Covering the greasy helical face of a small heat shock protein

The surface to be covered is a helical stretch near the start of the target chain. Along one side it shows a strip of oily side chains, mostly leucine and phenylalanine, edged by a few charged ones. The target is an Hsp20/alpha crystallin family protein from Aphanocapsa feldmannii, and the sequence below may be only one domain of it. Proteins of this family are best known as chaperones that keep other proteins from clumping.

Target sequence: MLALRTSAFDLFEHLEQELARVERVPAAEIRETDEAFLLTLELPGIPRNAIEIKATDRRLVVTAERKAPAEKDGLRSEFRYGTWSRSFSFGKGINPEKLEAHHRDGLLAITAPKAEAIRSVTIKVQG

The binder is a minibinder of 65 residues that lays two helices, joined by a loop, against this surface.

Starting binder sequence: SAEDERLLRELERLLREAQEALREFLRAERRFAGPEDEGDLRAARSRYMRLRRRILELMERIRRR

A model of the two together, with the target as the first chain:
């Protein structure tokens, strides 16, 4: 009986964790140009200092915190507070050192320049 | 107790239904392409939320025993 109760409660917690993860992924628009990937994410009401962007040469992760109000007296809210996150993978590669981001009107716009091609070097043999 | 076993079986049934409802909601999210899909998405989410409330009520009853 106790083992069945524990297993059922654990399953419910897993379902709640899946729901929470799906409902805290910001919507995004993605555009590819010859030179860059242009990403726009909806993060309404989240201040710039609550947004973090981490990137590698092939991956970009945006994390943002929507804080619940400290004062809850008289509050009814349907907002989804907590950590919002979304990641992007780039098969062709990006240059993380040249990322640019602008946050305005509840939108986060990220420009991720494509990685430069590896150059070949011709070496002259002298003799 | 027989009542404890009955409550746990009912909880297990509701959890399986909720798992199925959540899977349908996730599928509807993945298929969402425009406004005409909004009704299906809302309905799938509402089914999970209704089951969720019943599960919470039943779990509270089980905890009080």
């Amino acid at each position: 009986m106790l083992a069945l109760r524990t297993s059922a409660f654990d399953l419910f917690e897993h379902l709640e964790q899946e729901l929470a993860r799906v409902e805290r992924v910001p919507a995004a628009e993605i555009r590819e140009t010859d030179e860059a990937f242009l990403l726009t994410l909806e993060l309404p009401g989240i201040p710039r200092n609550a947004i973090e962007i981490k990137a590698t040469d092939r991956r970009l992760v945006v994390t943002a915190e929507r804080k619940a109000p400290a004062e809850k007296d008289g509050l009814r809210s349907e907002f989804r507070y907590g950590t919002w996150s979304r990641s992007f993978s780039f098969g062709k590669g990006i240059n993380p050192e040249k990322l640019e981001a602008h946050h305005r009107d509840g939108l986060l716009a990220i420009t991720a320049p494509k990685a430069e091609a590896i150059r070949s070097v011709t070496i002259k043999v002298q003799g | 107790s027989a009542e404890d076993e009955r409550l746990l079986r009912e909880l297990e049934r509701l959890l399986r239904e909720a798992q199925e409802a959540l899977r349908e909601f996730l599928r509807a999210e993945r298929r969402f392409a425009g406004p005409e899909d909004e009704g299906d998405l809302r309905a799938a989410r509402s089914r999970y939320m209704r089951l969720r409330r019943r599960i919470l009520e039943l779990m509270e009853r089980i905890r009080r025993r």

In the starting pose, helix 1 of the binder runs along the target's strip: Leu8 meets Met1 and Arg5, Leu11 meets Ala8 and Phe9, Leu15 meets Ala8, Leu11 and Phe12, and Leu22 meets Leu15 and Leu19. Helix 2 adds Ile55, Leu56 and Met59 around the target's Phe12, while Arg52 pairs with Glu16 and Arg45 with Glu23, positive against negative.

Nothing here has been measured in a laboratory: the structures are computed, and each effect is called from how confident a structure prediction model is in the interface. Each variant below carries two mutations and is compared with the parent, the best design so far. A variant predicted to bind more strongly becomes the next parent; otherwise the parent stays.

1. The first variant combines phenylalanine 25 to tyrosine with leucine 26 to alanine, both late in helix 1. In the parent, Phe25 packs against the target's Leu19 and Leu26 against its Val22. When the two mutations are introduced, binding to the target is predicted to improve, so this variant becomes the parent. Tyr25 still covers Leu19, and now also reaches Val22 and hydrogen-bonds to Glu23, while Ala26 only grazes Val22. A likely reason is that tyrosine keeps the aromatic ring and adds a polar group that suits Glu23, though the pair was tested together.

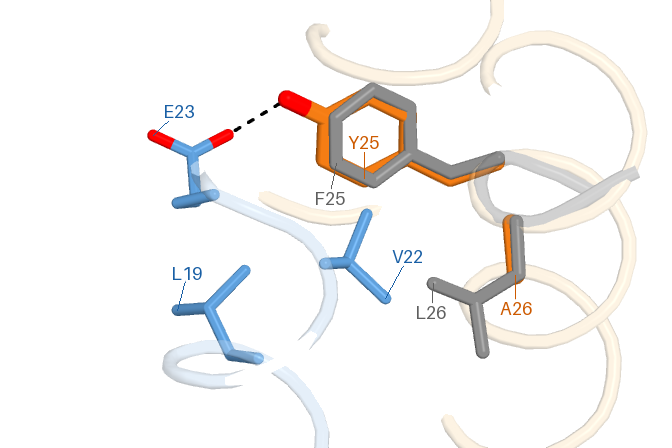
Phenylalanine 25 to tyrosine and leucine 26 to alanine beside the target's Leu19, Val22 and Glu23, with old side chains gray, new ones orange and target residues blue. In every panel, a dashed line is a polar contact in that particular model; the text follows the consensus of the predictions, so the two can differ.

2. Next come alanine 18 to isoleucine and glutamine 19 to serine, in the middle of helix 1. Ala18 just brushes the target's Leu15, and Gln19 packs against the same leucine. This variant is predicted to be a weaker binder than the parent, which stays. Ile18 gains nothing over alanine, and Ser19 makes only slight contact with Leu15. Farther along, Glu29 trades Val22 for Val25, and Phe32 picks up Ile30 and Arg86. Perhaps the short serine leaves Leu15 less well covered, but the two mutations cannot be separated.

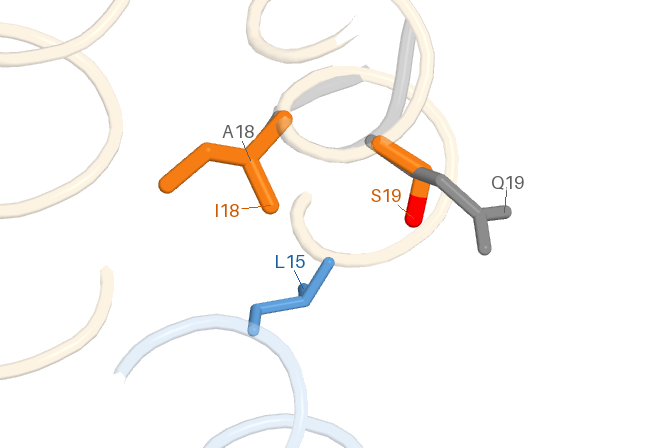
Alanine 18 to isoleucine and glutamine 19 to serine near the target's Leu15.

3. This variant changes leucine 15 to valine and leucine 22 to lysine. Both leucines sit at the heart of helix 1's contact: Leu15 against the target's Ala8, Leu11 and Phe12, and Leu22 against Leu15, Glu18 and Leu19. Relative to the parent, the pair is predicted to make the interaction much weaker, and the parent is kept. The model no longer places either new side chain with confidence, so there are no contacts to compare. A charged lysine probably suits the leucines of this strip poorly, although the shorter Val15 may contribute too.

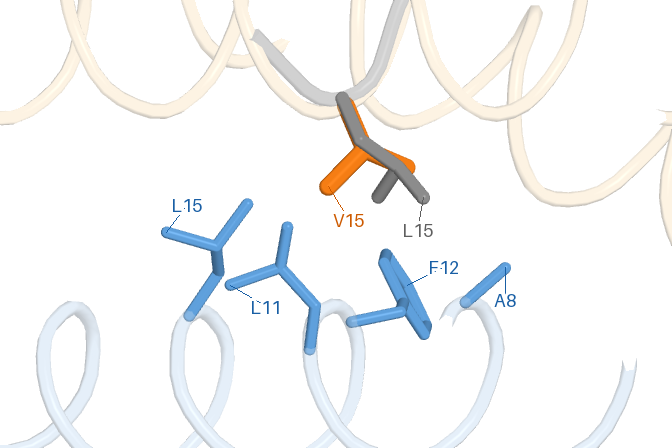
Leucine 15 to valine, with the target's Ala8, Leu11, Phe12 and Leu15.

4. Here glutamine 19 becomes methionine and tyrosine 25 becomes arginine. Gln19 packs against the target's Leu15; Tyr25 covers Leu19, Val22 and Glu23, with its hydrogen bond to Glu23. The double mutation may render the binder less potent at binding the target, by prediction, and the parent stays. Met19 still packs on Leu15, but Arg25 keeps only Val22. The whole pose also shifts, and the binder's Glu5 and Met49 lose their contacts with Met1 and Leu19. One plausible reason is the loss of the aromatic ring at position 25.

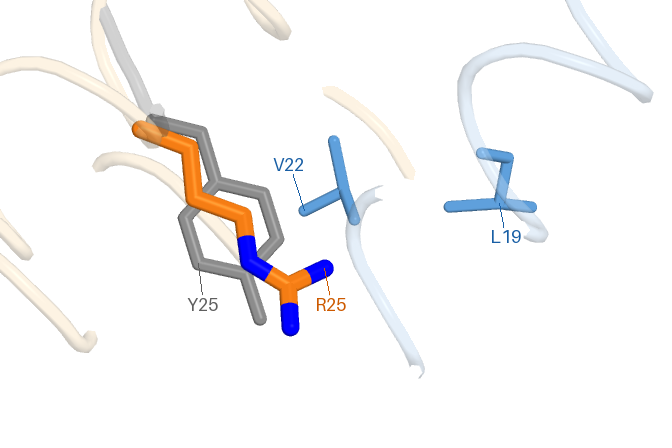
Tyrosine 25 to arginine beside the target's Leu19 and Val22.

5. Tyrosine 25 now changes to lysine, together with methionine 59 to glutamine in helix 2. Tyr25 has the contacts just described, and Met59 packs against the target's Phe9 and Phe12. This variant is predicted to be a far weaker binder than the parent, which is retained. Neither Lys25 nor Gln59 is placed confidently, so the model shows no dependable new contacts. Both mutations put a more polar side chain where an oily or aromatic one had been, which may explain the drop, but their shares cannot be told apart.

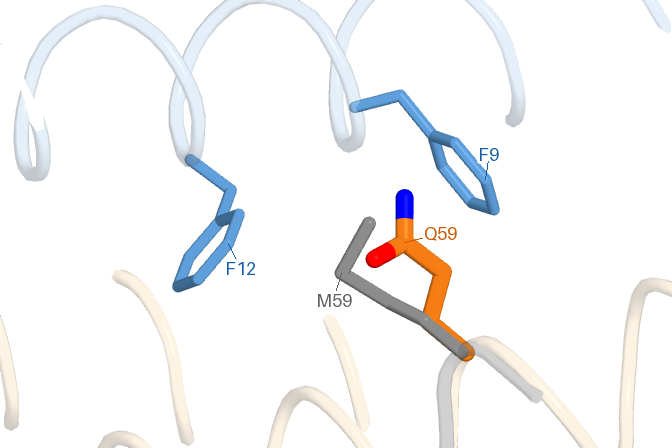
Methionine 59 to glutamine, with the target's Phe9 and Phe12.

6. Aspartate 4 to isoleucine, at the start of helix 1, is paired with arginine 63 to glutamine, near the end of helix 2. Asp4 has no steady partner on the target, while Arg63 packs against Phe9. Relative to the parent, these mutations are predicted to make the interaction neither stronger nor weaker, so the parent stays. Ile4 now packs on the target's Met1, and Gln63 still rests on Phe9. The contact at position 63 evidently does not require a positive charge; why the added contact at Met1 brings no gain is unclear.

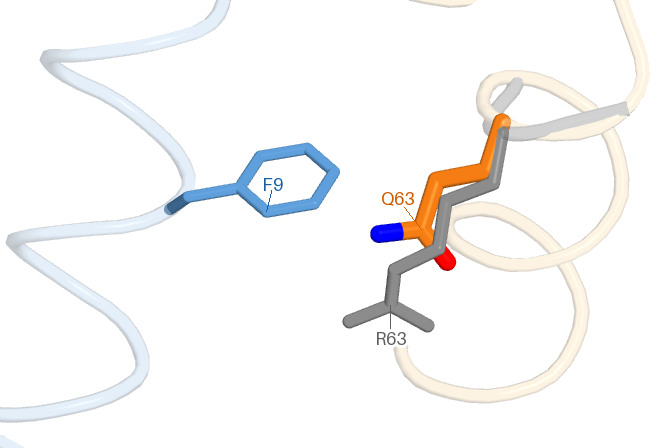
Arginine 63 to glutamine against the target's Phe9.

7. The same arginine 63 to glutamine returns, now with phenylalanine 32 to leucine in the loop between the helices. Phe32 touches nothing steadily, and Arg63 packs on the target's Phe9. When both are introduced into the parent, predicted binding holds about steady, and the parent is unchanged. Leu32 just grazes Ala28, Ile30 and Arg86, and Gln63 keeps Phe9. The binder's Arg45 also comes near the target's Arg80, a pairing of like charges. Such light contacts from Leu32 may be too slight to matter.

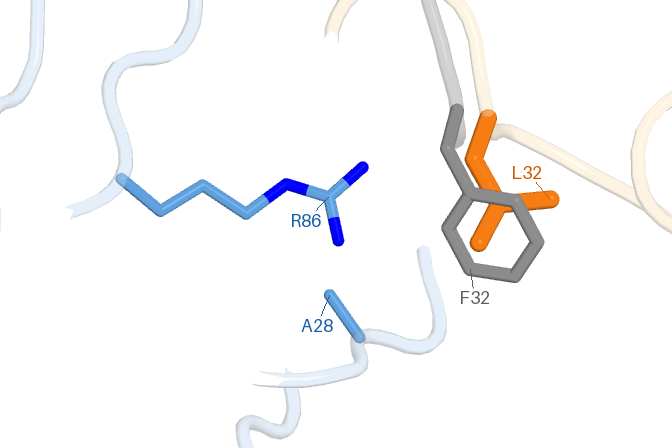
Phenylalanine 32 to leucine near the target's Ala28 and Arg86.

8. Glutamine 19 to methionine is tried again, this time beside arginine 63 to glutamine. In the parent, Gln19 lies on the target's Leu15 and Arg63 on its Phe9. This variant may be about as potent as the parent at binding the target, according to the prediction, and the parent stays. Both new side chains keep the partners of the old ones. Since methionine and glutamine are of similar length, it makes sense that either can cover Leu15.

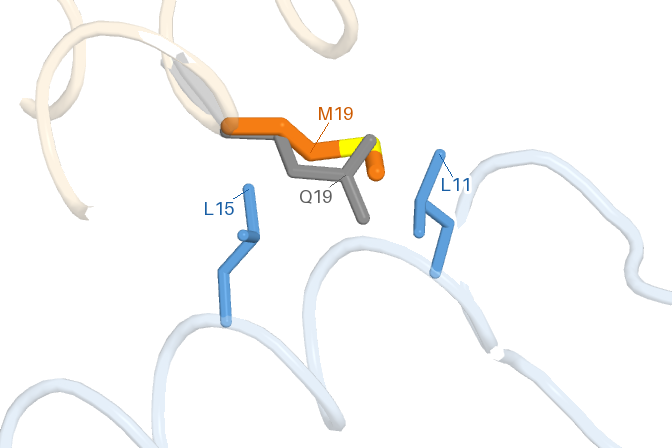
Glutamine 19 to methionine by the target's Leu11 and Leu15.

9. Two positions early in helix 1 change: glutamate 5 to leucine and leucine 11 to phenylalanine. Glu5 packs on the target's Met1, and Leu11 on its Ala8 and Phe9. The variant is predicted to be little different from the parent in binding, so the parent is kept. Leu5 loses its steady contact, whereas Phe11 still covers both Ala8 and Phe9. Both side chains at position 11 are oily, which probably suits these neighbors.

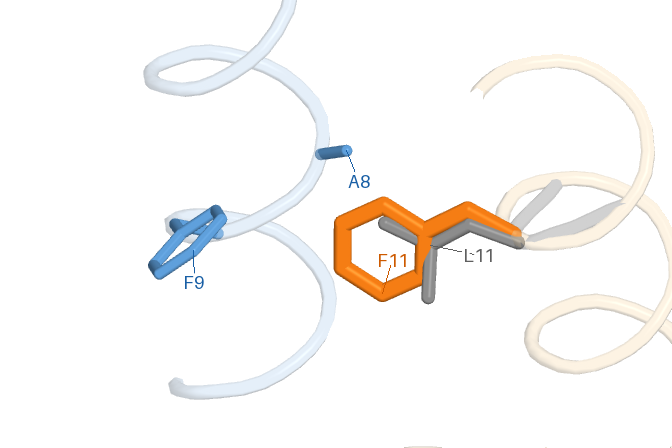
Leucine 11 to phenylalanine over the target's Ala8 and Phe9.

10. Alanine 26 to leucine joins glutamate 29 to phenylalanine, near the end of helix 1. Ala26 only skims the target's Val22; Glu29 packs on Val22 and forms a salt bridge with Arg24. Relative to the parent, this pair is predicted to leave the strength of the interaction about the same, and the parent stays. Leu26 packs fully on Val22. Phe29 reaches Val22, Val25 and Arg86, and its backbone hydrogen-bonds to Arg86. The new oily contacts may simply offset the lost salt bridge.

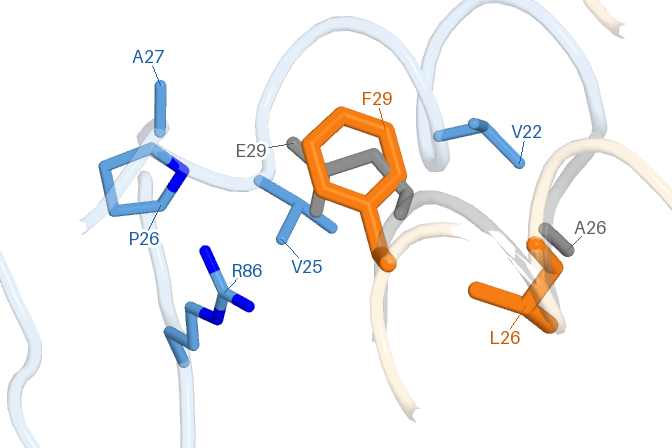
Alanine 26 to leucine and glutamate 29 to phenylalanine, with the target's Val22, Val25, Pro26, Ala27 and Arg86.

11. Leucine 15 to phenylalanine is combined with arginine 52 to histidine in helix 2. Leu15 packs among the target's Ala8, Leu11 and Phe12; Arg52 packs on Phe12 and forms a salt bridge with Glu16. With these mutations in the parent, binding to the target is predicted to decline, and the parent remains. Phe15 touches Leu11, Phe12 and Leu15 but leaves Ala8. His52 still touches Phe12 and Glu16, without the salt bridge. Nearby, the binder's Leu11 and Gln19 lose their target contacts, perhaps because the bulkier ring at 15 crowds them.

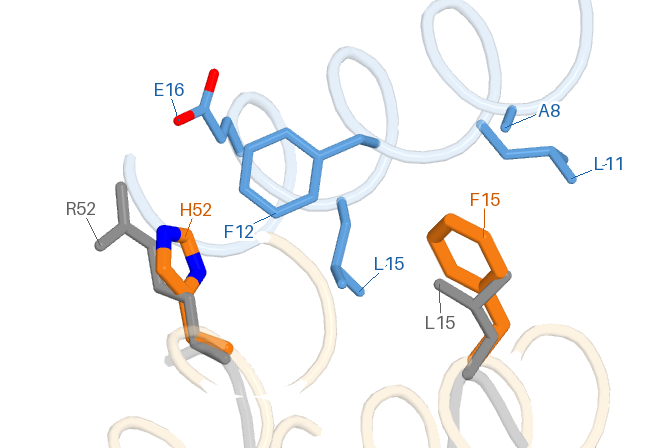
Leucine 15 to phenylalanine and arginine 52 to histidine, with the target's Ala8, Leu11, Phe12, Leu15 and Glu16.

12. Leucine 15 now becomes isoleucine, and arginine 63 becomes threonine. The old side chains are those already met: Leu15 on the target's Ala8, Leu11 and Phe12, and Arg63 on Phe9. The variant may be roughly equal to the parent in potency, as predicted, and the parent stays. Ile15 keeps Ala8 and Leu11 but gives up Phe12, Thr63 only skims Arg5 and Phe9, and the binder's Glu5 leaves Met1. Isoleucine is as oily as leucine and close in size, which may be why the change is tolerated.

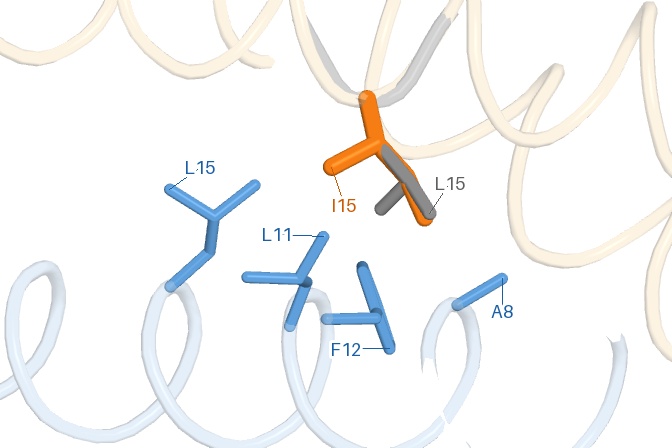
Leucine 15 to isoleucine among the target's Ala8, Leu11, Phe12 and Leu15.

13. Both mutations here shorten a side chain: leucine 22 to alanine and glutamate 29 to serine. Leu22 packs on the target's Leu15, Glu18 and Leu19, and Glu29 holds Val22 and Arg24. This variant is predicted to be a weaker binder than the parent, which is kept. Ala22 merely skims Leu15 and Leu19, Ser29 grazes Val22 and Val25, and the binder's Met49 loses Leu19. Smaller side chains probably cover less of the oily strip, but which loss matters more is not isolated.

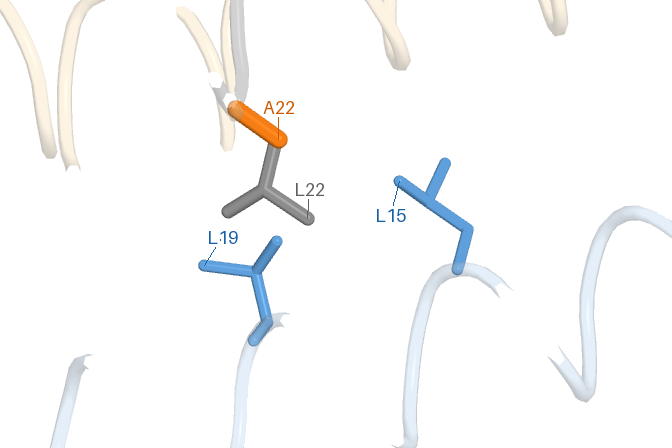
Leucine 22 to alanine near the target's Leu15 and Leu19.

14. Leucine 22 changes to isoleucine, with isoleucine 62 to tryptophan late in helix 2. Leu22 covers the target's Leu15, Glu18 and Leu19, and Ile62 packs on Arg5. Relative to the parent, the mutations are predicted to make the interaction neither clearly stronger nor weaker; the parent stays. Ile22 keeps Glu18 and Leu19, and Trp62 adds Phe9 to Arg5, while the binder's Leu11 loses Ala8 and Phe9. Gains and losses may roughly cancel.

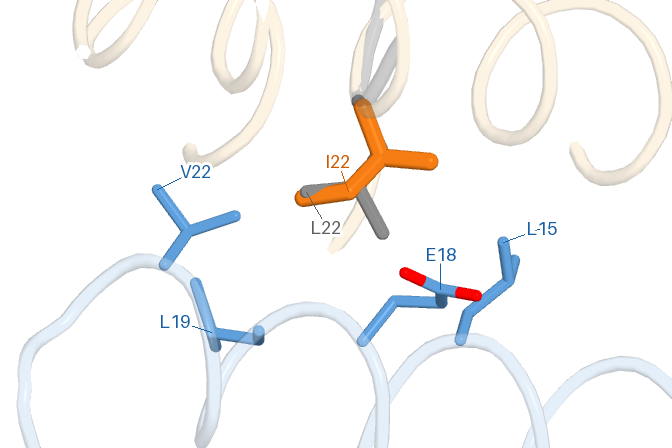
Leucine 22 to isoleucine, with the target's Leu15, Glu18, Leu19 and Val22.

15. Alanine 26 to methionine is tested with phenylalanine 32 to asparagine. Ala26 barely reaches the target's Val22, and Phe32 has no steady contact. When they enter the parent, predicted binding stays about level, and the parent is unchanged. Met26 packs properly on Val22, and Asn32 touches nothing steadily, just like the phenylalanine before it. With Phe32 idle in the parent, replacing it perhaps costs little.

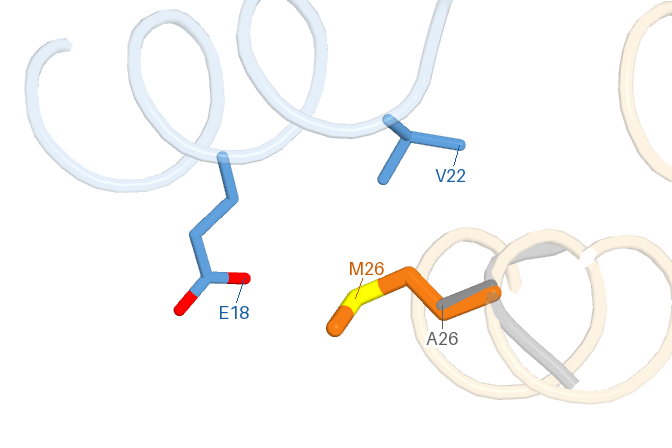
Alanine 26 to methionine near the target's Glu18 and Val22.

16. Tyrosine 25 to phenylalanine accompanies glutamate 29 to phenylalanine. Tyr25 packs on the target's Leu19, Val22 and Glu23 and hydrogen-bonds to Glu23; Glu29 packs on Val22 and pairs with Arg24. This double variant may be about as potent as the parent, by prediction, so the parent stays. Phe25 keeps Leu19 and Val22 but loses Glu23, and Phe29 covers Val22 and Val25. The retained ring at 25 may preserve most of what matters there, although Phe29 could be masking a small loss.

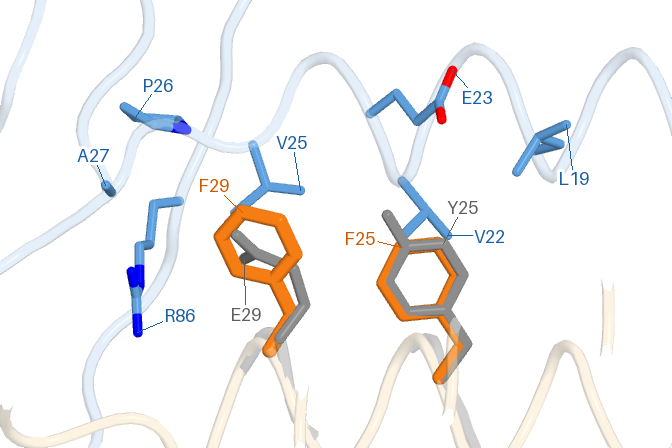
Tyrosine 25 to phenylalanine and glutamate 29 to phenylalanine, with the target's Leu19, Val22, Glu23, Val25, Pro26, Ala27 and Arg86.

17. Glutamate 5 to arginine, at the front of helix 1, is joined by glutamate 29 to tryptophan at its far end. Glu5 packs on the target's Met1, and Glu29 on Val22 with its salt bridge to Arg24. The variant is predicted to bind about as well as the parent, which is retained. Arg5 of the binder still packs on Met1, and Trp29 moves to Val25 and Arg86. The large ring perhaps gains about as much there as it gives up at Val22 and Arg24.

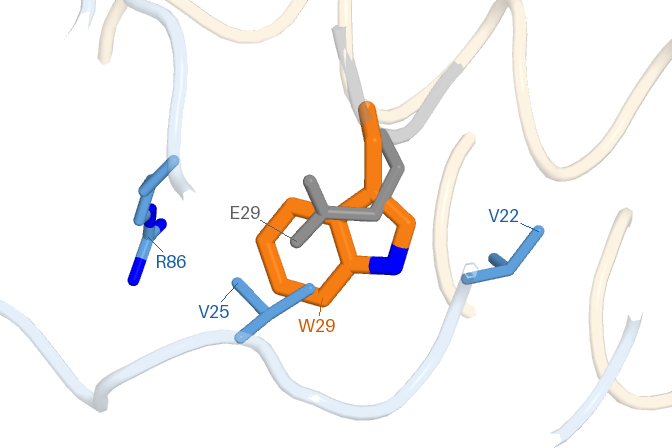
Glutamate 29 to tryptophan beside the target's Val22, Val25 and Arg86.

18. The loop's phenylalanine 32 becomes threonine, and methionine 49 in helix 2 becomes tyrosine. Phe32 has no steady contact, and Met49 packs on the target's Leu19. Relative to the parent, the interaction is predicted to be about equally strong, and the parent stays. Thr32 grazes Ile30 and Arg86. Tyr49 holds Leu19 and adds contact and a hydrogen bond with Glu23, yet Arg45 also nears the target's like-charged Arg80. The contacts do not show why the extra bond brings no gain.

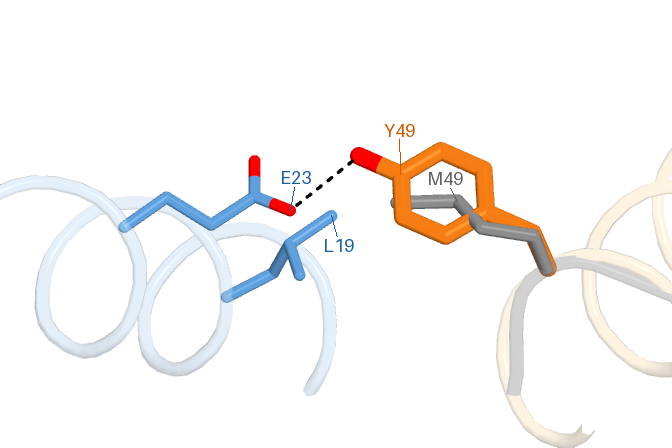
Methionine 49 to tyrosine by the target's Leu19 and Glu23.

19. Glutamate 29 to valine is combined with phenylalanine 32 to leucine, where helix 1 runs into the loop. Glu29 packs on the target's Val22 and pairs with Arg24, while Phe32 has no steady partner. With both in place, binding to the target is predicted to improve greatly, and this variant becomes the parent. Val29 packs on Val22 and Val25, Leu32 packs on Ala28 and Ile30, and the backbone of the binder's Arg30 hydrogen-bonds to Arg86. Two modest oily side chains probably suit this oily patch, but the contacts alone cannot divide the credit.

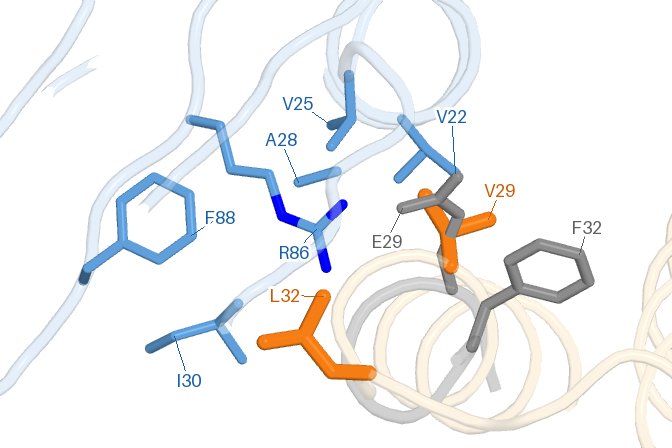
Glutamate 29 to valine and phenylalanine 32 to leucine, with the target's Val22, Val25, Ala28, Ile30, Arg86 and Phe88.

This last variant is the best design overall, predicted to bind much more strongly than the starting binder. It differs from it at four positions: Tyr25, Ala26, Val29 and Leu32.

Final binder sequence: SAEDERLLRELERLLREAQEALREYARAVRRLAGPEDEGDLRAARSRYMRLRRRILELMERIRRR

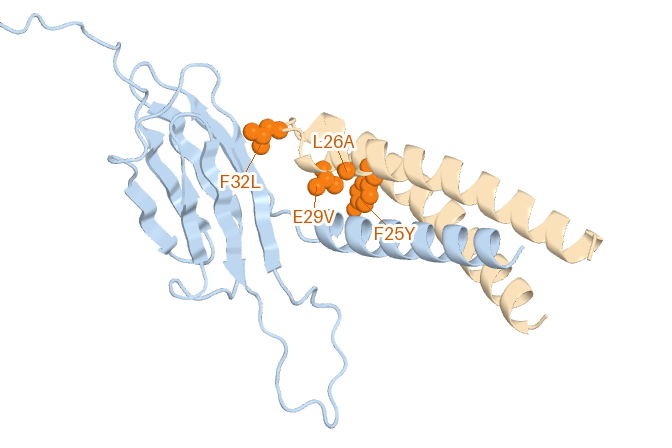
The whole final complex, target pale blue and binder pale orange, with the side chains that differ from the start as orange spheres.

What does this target want from a binder? The predictions favor an unbroken oily seam along helix 1. Positions 11, 15 and 22 carry its center, facing Ala8, Phe9, Leu11, Phe12, Leu15 and Leu19 of the target. Phenylalanine is tolerated at 11, and isoleucine at 15 and 22. Alanine or lysine at 22, and valine or phenylalanine at 15, appear only in variants predicted to be weaker, always with a second mutation that may share the blame.

Position 25 favors an aromatic side chain over Leu19 and Val22; arginine and lysine there both accompany predicted losses. Where helix 1 meets the loop, valine at 29 with leucine at 32 is the favored pairing, reaching Val22, Val25, Ala28 and Ile30. Leucine 32 without valine 29 showed no gain when tested beside glutamine 63, so the two may work together, but valine 29 was never tried without leucine 32.

On helix 2, an oily residue at 59 is the cautious choice beside Phe9 and Phe12, and keeping Arg52 preserves its salt bridge with Glu16. Positions 5, 26 and 63 look forgiving in the changes tried. Above all, the predictions advise against placing charge or undersized side chains against the leucine strip, and against assuming that one more contact always means stronger binding.